The target was the chaperone modulator CbpM from Acinetobacter.

Target sequence: MKSRIRYYEVTSHTHHDVEVLHHEFSLERFAEICGHQPDWIIQLIEYDILPERAKKHASPTFLQEDIQRARKAYRLQRDFEASLPAVSVMLDLIDEVNILRQKTKHV

Starting minibinder sequence: MNLDEELIFLFRFLSRFDPKFEERFRERFGFEDDEEEFEERFREALPKLSPRVRERIRRFERDYARRRRRQ

Structure prediction before any mutation:
């Protein structure tokens, strides 16, 4: 329950933000949201699937946008039995193709 | 080659480094060409990708070699 209460406190105290609101999650909370073990989430950082956002001497933190990338990583690993190094490249290729799709649709 | 076909094609390249991945990829998409035809198409497709993607492929090959040395 602690991480759930902390989450509400962080989001409810930002009353002057008119731009994109950034929700930061602890490792344990992020793993819970994604439905995976914290150790597996740490591997995503190790293999450059998720960025290392930890400040010096701090535990890693995660953003809302990281949820979908972690879910995509799991689906690729599950569906293909691909190693995390391969999953890392697969995700980067997906991103590159999506960027190219946007360019070809609007150009 | 459209972008979806390009993505699947690049996944096929990555799958050749892992027997389980290759088996699952073949089950899902099949292989319609032989190894020599695939290699030629891969060489032709690679320069059409951004330098970023080409670097990612090179980095993957380097990391694969490191993993083999550590085993």

Every structure and binding effect described here was predicted by computation, not measured.

## Variant 1: positions 4 and 52

Per the model, substituting D to Q at position 4 and R to D at position 52 probably lowered affinity greatly relative to the parent (the best design so far, here the starting binder). Binder D4 had formed a salt bridge with target R101, and binder R52 another with target D92. Glutamine removed one charge, and aspartate reversed the other, inviting repulsion. The variant had no reliable pose, and the blame could not be divided between its substitutions. The parent was kept.

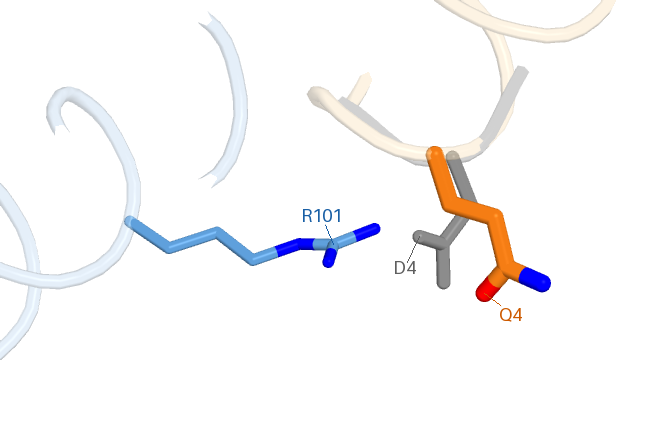
D to Q at position 4 near target R101, overlaid on the parent's pose, with the old side chain gray, the new one orange and target residues blue. Dashes in these pictures mark polar contacts in a single prediction; the description keeps to bonds found in a majority of the models.

## Variant 2: positions 3 and 11

Computationally, the binder carrying L to F at position 3 and F to L at position 11 bound less well than the parent, which was retained. Loop residue L3 had rested against target V97, L100 and R101, whereas F3 found no lasting contact. In helix 1, F11 had spanned target M90, L93 and I94, but the smaller L11 reached only M90. Either loss of nonpolar packing could have contributed.

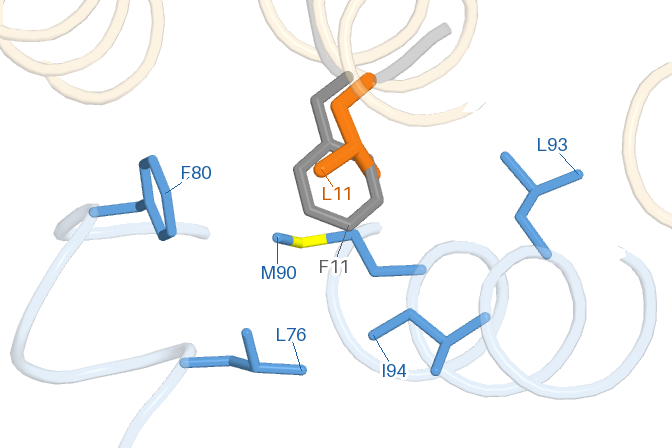
F to L at position 11, with target M90, L93 and I94.

## Variant 3: position 3

Predicted binding after L to I at position 3 was on par with the parent's, and the substitution was not adopted. I3 kept target V97 but let go of L100 and R101, while binder D18 gained a hydrogen bond to the backbone of target S83. Either the lost contacts mattered little or the new bond compensated.

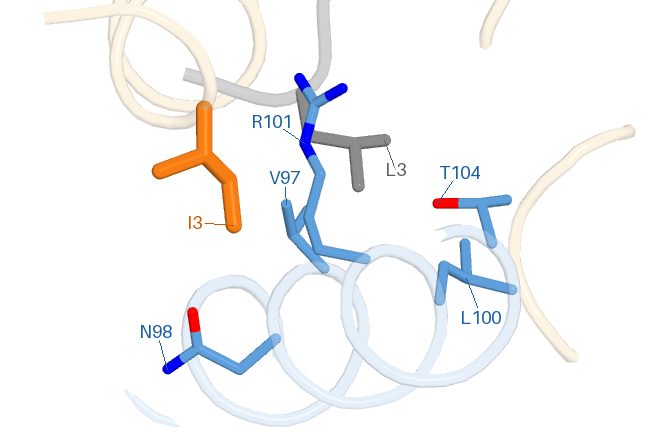
L to I at position 3, with target V97, L100 and R101.

## Variant 4: positions 56 and 67

When R to K at position 56 and R to A at position 67 were introduced, modelled binding was essentially unchanged, so the parent stood. In helix 4, K56 preserved arginine's hydrogen bond to target S88 and salt bridge to D92, and also paired with target D48. A67 gave up the contact R67 had made with target P85, and binder I57 picked up target V89. Keeping a positive charge at 56 plausibly conserved that position's role.

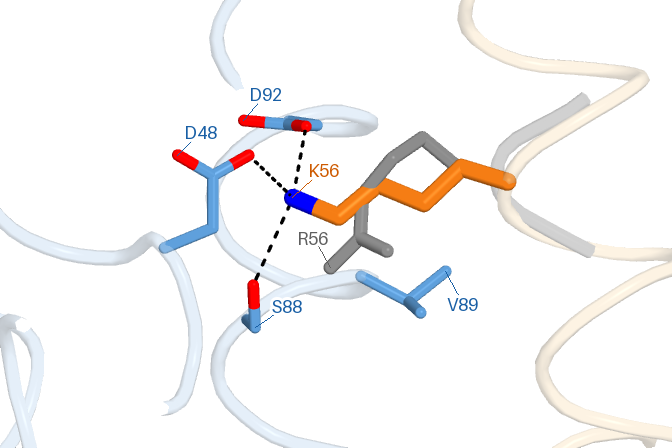
R to K at position 56, with target D48, S88 and D92 and the parent overlaid on the new pose.

## Variant 5: positions 59 and 60

R to Y at position 59 and F to W at position 60, applied together, yielded a much looser predicted binder and were discarded. R59 had formed a salt bridge with target D48, but Y59 made no stable contact. F60 had covered target P85, A86 and V89, and W60 missed V89 despite its size. The lost charge, a poorly fitting ring or both may have been responsible.

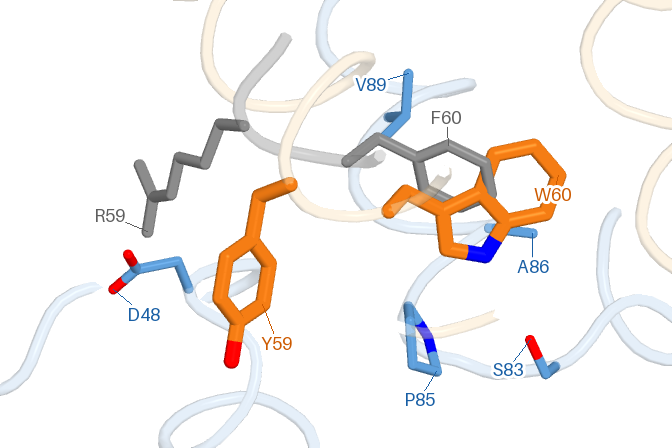
R to Y at position 59 and F to W at position 60, with target D48, P85, A86 and V89.

## Variant 6: position 7

The change of L to I at position 7 seemed to hurt computed binding and was dropped. From helix 1, L7 had touched target L93, I94 and V97; I7 lost L93. Binder K20 also left target E81. Isoleucine branches closer to the backbone than leucine, so shape probably mattered here as well as hydrophobicity.

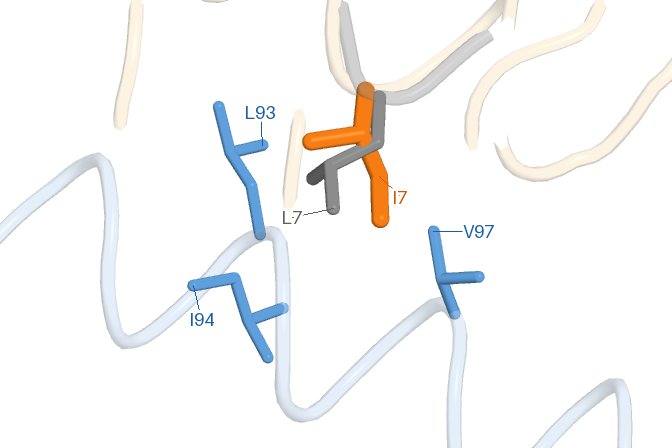
L to I at position 7, with target L93, I94 and V97.

## Variant 7: positions 3 and 52

Per the model, L to S at position 3 with R to N at position 52 probably reduced affinity sharply, and the parent remained. No trustworthy pose emerged. Serine lacked the nonpolar bulk that L3 had laid against target V97, L100 and R101, and neutral asparagine could not form the salt bridge to target D92. Variant 1 had also lost R52, which implicated that charge without isolating it.

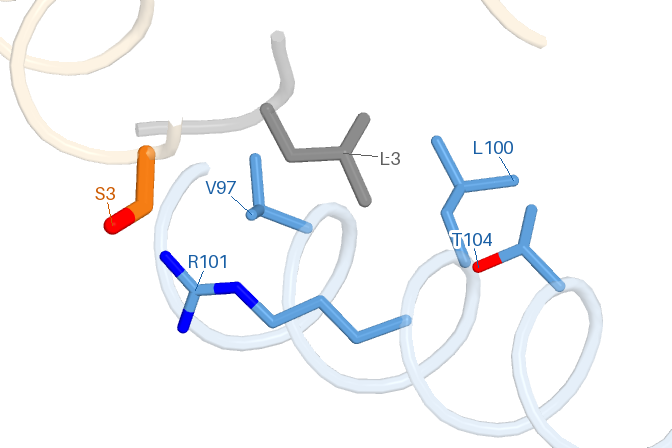
L to S at position 3, overlaid on the parent's pose, with target V97, L100 and R101.

## Variant 8: position 30

Computationally, the binder carrying G to I at position 30 bound favorably compared with the parent, and became the new parent. Neither residue at this loop position made a persistent target contact. Elsewhere, binder E6 gained packing on target V97 and binder D18 a hydrogen bond to the backbone of target S83, while binder F29 loosened from target F80. Replacing flexible glycine may have restricted the loop, although the contacts did not establish a cause.

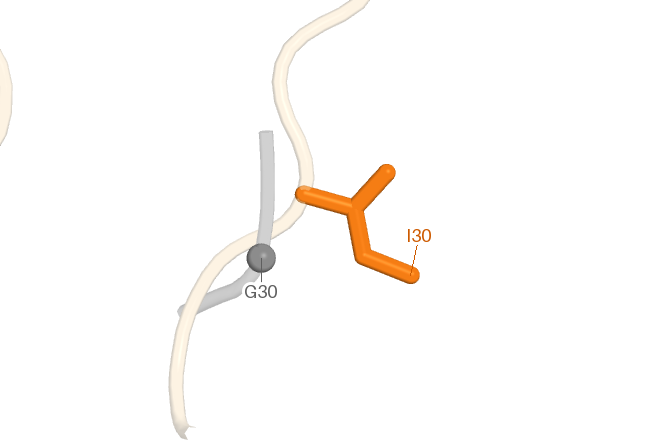
G to I at position 30, with no target residue close enough to draw.

## Variant 9: position 6

Predicted binding after E to I at position 6 was worse than the parent's, so E6 stayed. In helix 1, glutamate had leaned on target V97, but isoleucine did not engage the target, and the bond from binder D18 to target S83 disappeared. New packing by binder L3, F29 and L49, on target L100, F80 and L93 respectively, evidently did not compensate. Glutamate's longer reach may have mattered more than added hydrophobicity.

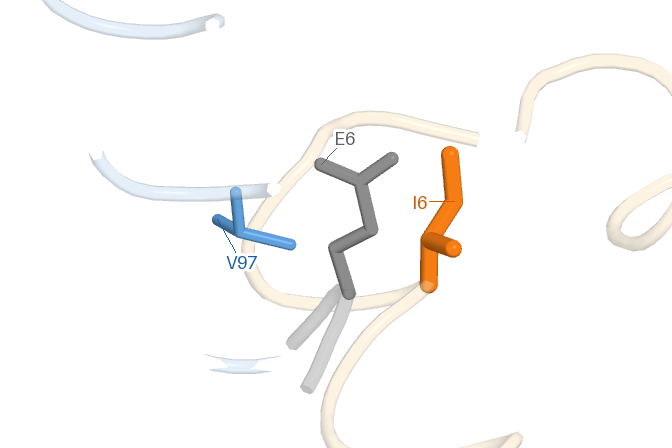
E to I at position 6, with target V97.

## Variant 10: positions 14 and 29

When L to K at position 14 and F to P at position 29 were introduced, modelled binding weakened greatly, and neither was kept. The pose became uncertain. L14, in helix 1, had sat against target V89 and M90, a nonpolar surface where burying a charge would be costly. F29 had only grazed target F80, but proline could have distorted its loop.

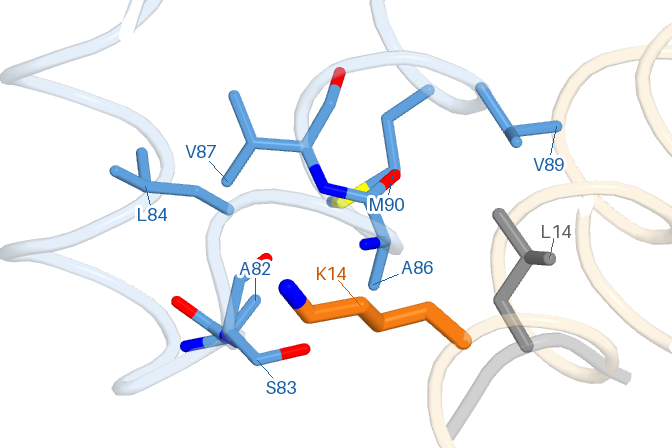
L to K at position 14, overlaid on the parent's pose, with target V89 and M90.

## Variant 11: positions 3 and 7

L to P at position 3 and L to R at position 7 yielded a far looser predicted binder, with no dependable pose, and were rejected. In this parent, L3 lay against target F80, and proline may have redirected its loop. L7 still faced target L93, I94 and V97, which offered arginine no charge partner. That mismatch was a likely, though unisolated, cause.

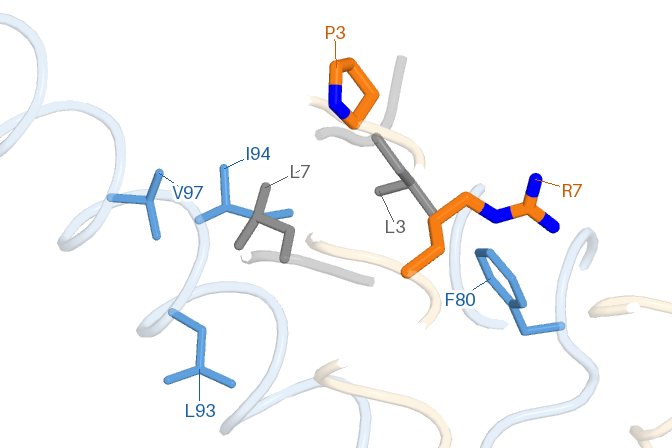
L to P at position 3 and L to R at position 7, overlaid on the parent's pose, with target F80, L93, I94 and V97.

## Variant 12: positions 1 and 21

The changes of M to F at position 1 and F to Y at position 21 seemed to hurt computed binding badly, leaving the parent in place. The model could not settle on a pose. Binder M1 had touched target L76, while F21, in helix 2, had nestled among target F80, A82, A86 and M90. A hydroxyl may have been unwelcome in that nonpolar site, though the rigid ring at position 1 could also have interfered.

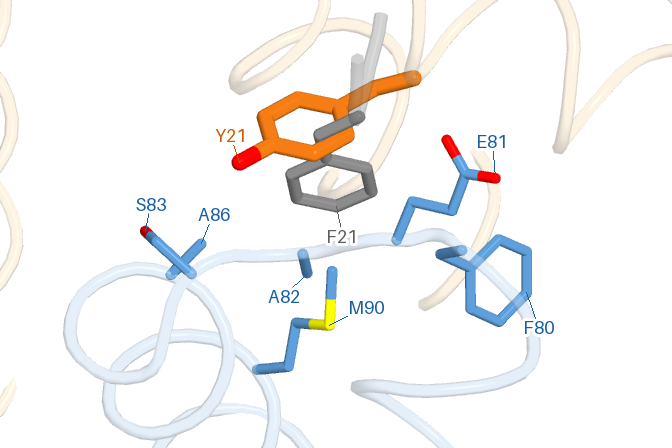
F to Y at position 21, with target F80, A82, A86 and M90.

## Variant 13: positions 11 and 21

Per the model, F to M at position 11 with F to W at position 21 probably cut affinity severely, and the parent was retained. Again the pose was unreliable. Methionine replaced the flat ring against target M90, L93 and I94, and tryptophan enlarged the ring facing target F80, A82, A86 and M90. Together with variant 12, this suggested little spare room at 21, although neither tested that position alone.

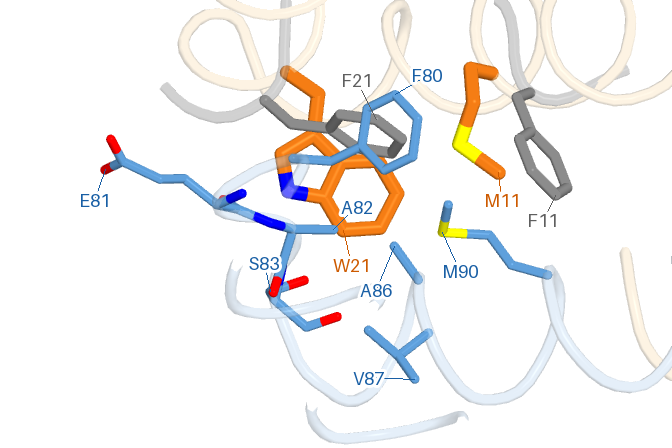
F to M at position 11 and F to W at position 21, overlaid on the parent's pose, with target F80, A82, A86 and M90.

## Variant 14: positions 20 and 24

Computationally, the binder carrying K to N at position 20 and R to H at position 24 bound comparably to the parent and did not replace it. Both sat in helix 2. N20, like K20, merely brushed target F80 and E81. H24 kept arginine's packing on those residues but traded the salt bridge with E81 for a hydrogen bond to the backbone of target D79. Binder F21 also gained a backbone hydrogen bond with E81, so the polar contacts here appeared exchangeable.

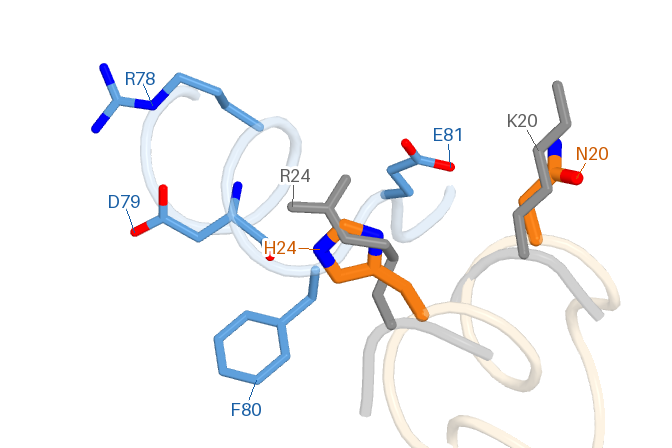
K to N at position 20 and R to H at position 24, with target D79, F80 and E81.

## Variant 15: position 33

Predicted binding after D to P at position 33 was worse than the parent's, and D33 was kept. Neither loop residue held a target contact, yet binder E6 lost its packing on target V97. Proline may have imposed an unsuitable backbone shape, but the contacts explained little.

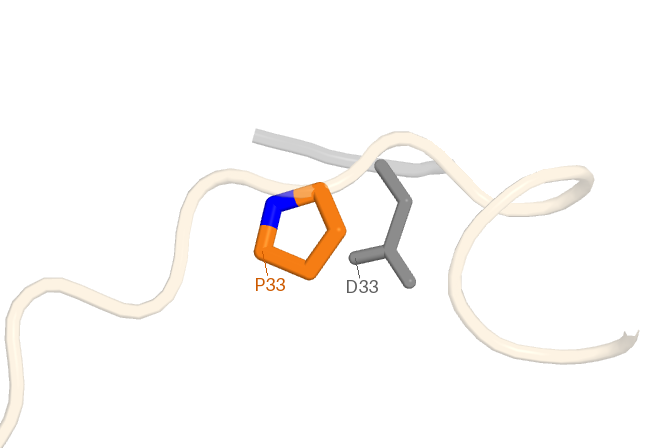
D to P at position 33, with no target residue close enough to draw.

## Variant 16: positions 32 and 60

When E to D at position 32 and F to Y at position 60 were introduced, modelled binding improved, and this variant became the parent. Loop position 32 stayed clear of the target. Y60 retained phenylalanine's packing on target P85, A86 and V89, unlike the earlier tryptophan. Binder L14 gained target L93, while binder V53 and R56 lost packing on target L93 and D92, respectively. These shifts did not clearly explain the gain, and neither substitution could take sole credit.

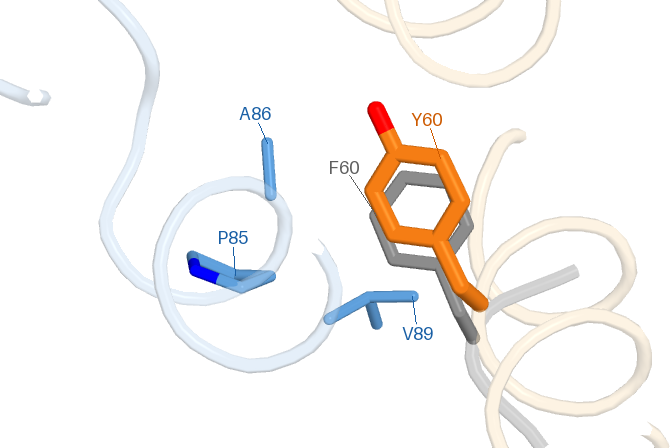
F to Y at position 60, with target P85, A86 and V89.

## Variant 17: position 56

R to K at position 56, applied alone, yielded a predicted binder equivalent to the parent, so R56 stayed. Lysine kept the bonds to target S88 and D92, added a salt bridge with D48, and packed against S88, V89 and D92. Binder L49 and V53 also reached target L93. As in variant 4, either basic residue seemed adequate, and extra contacts brought no clear benefit.

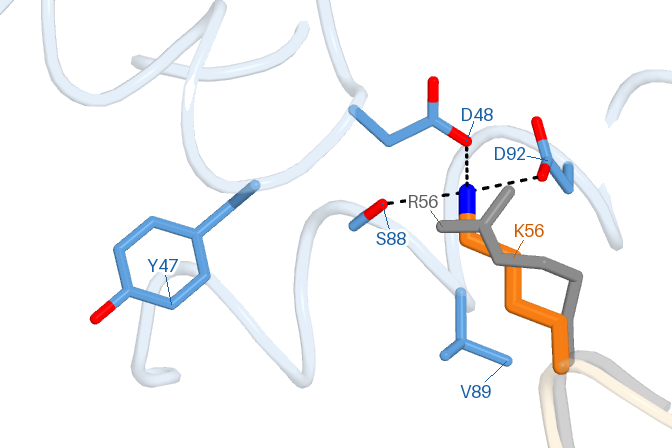
R to K at position 56, with target D48, S88, V89 and D92.

## Variant 18: position 67

The change of R to W at position 67 seemed to hurt computed binding and was not kept. R67 had scarcely reached target P85, whereas W67 spread over target Y47, S83, L84 and P85. Other gains included a salt bridge from binder R70 to target E46. However, binder L14 lost target L93, Y60 lost target V89, and D18 lost a hydrogen bond to target S83. The bulky ring may have gained peripheral contacts at the expense of central ones.

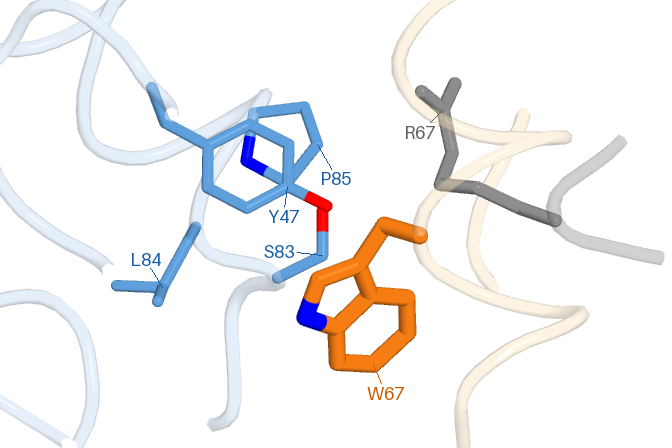
R to W at position 67, with target Y47, S83, L84 and P85 and the parent overlaid on the new pose.

## What the predictions favored

The best design was variant 16, carrying G to I at position 30, E to D at position 32 and F to Y at position 60. It was predicted to bind far better than the starting binder, with a confidently modelled interface.

Final sequence: MNLDEELIFLFRFLSRFDPKFEERFRERFIFDDDEEEFEERFREALPKLSPRVRERIRRYERDYARRRRRQ

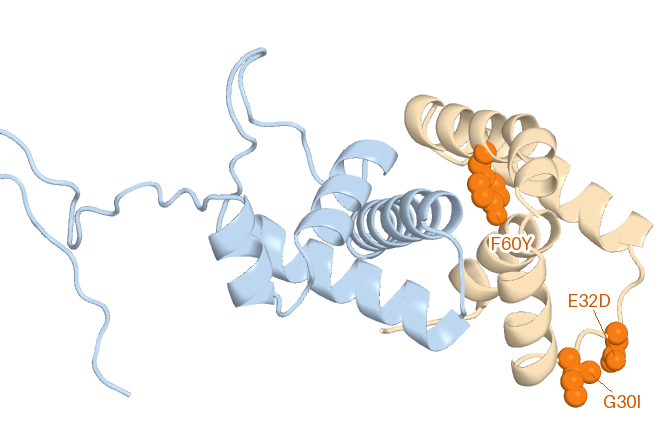
The final complex, with the target pale blue, the binder pale orange and side chains that differ from the start as orange spheres.

The predictions favored a closely fitted nonpolar core: binder L7, L10, F11 and L14 along target V89, M90, L93, I94 and V97, and binder F21 among target F80, A82, A86 and M90. Leucine was preferred to isoleucine at 7. At 60, phenylalanine or tyrosine covered target P85, A86 and V89.

Around that core, the favored designs kept complementary charges: an acid at binder position 4 for target R101, arginine at 52 for target D92, and arginine or lysine at 56 for target S88 and D92. They also retained glutamate at 6 and, away from the target, isoleucine in place of glycine at 30. Positions 20 and 24 tolerated other polar residues.

The predictions argued against tryptophan at 67 and proline at 33. On the weaker evidence of paired substitutions, they also disfavored charges in the core, loss of R52, smaller residues at 11, larger rings at 21 and tryptophan at 60.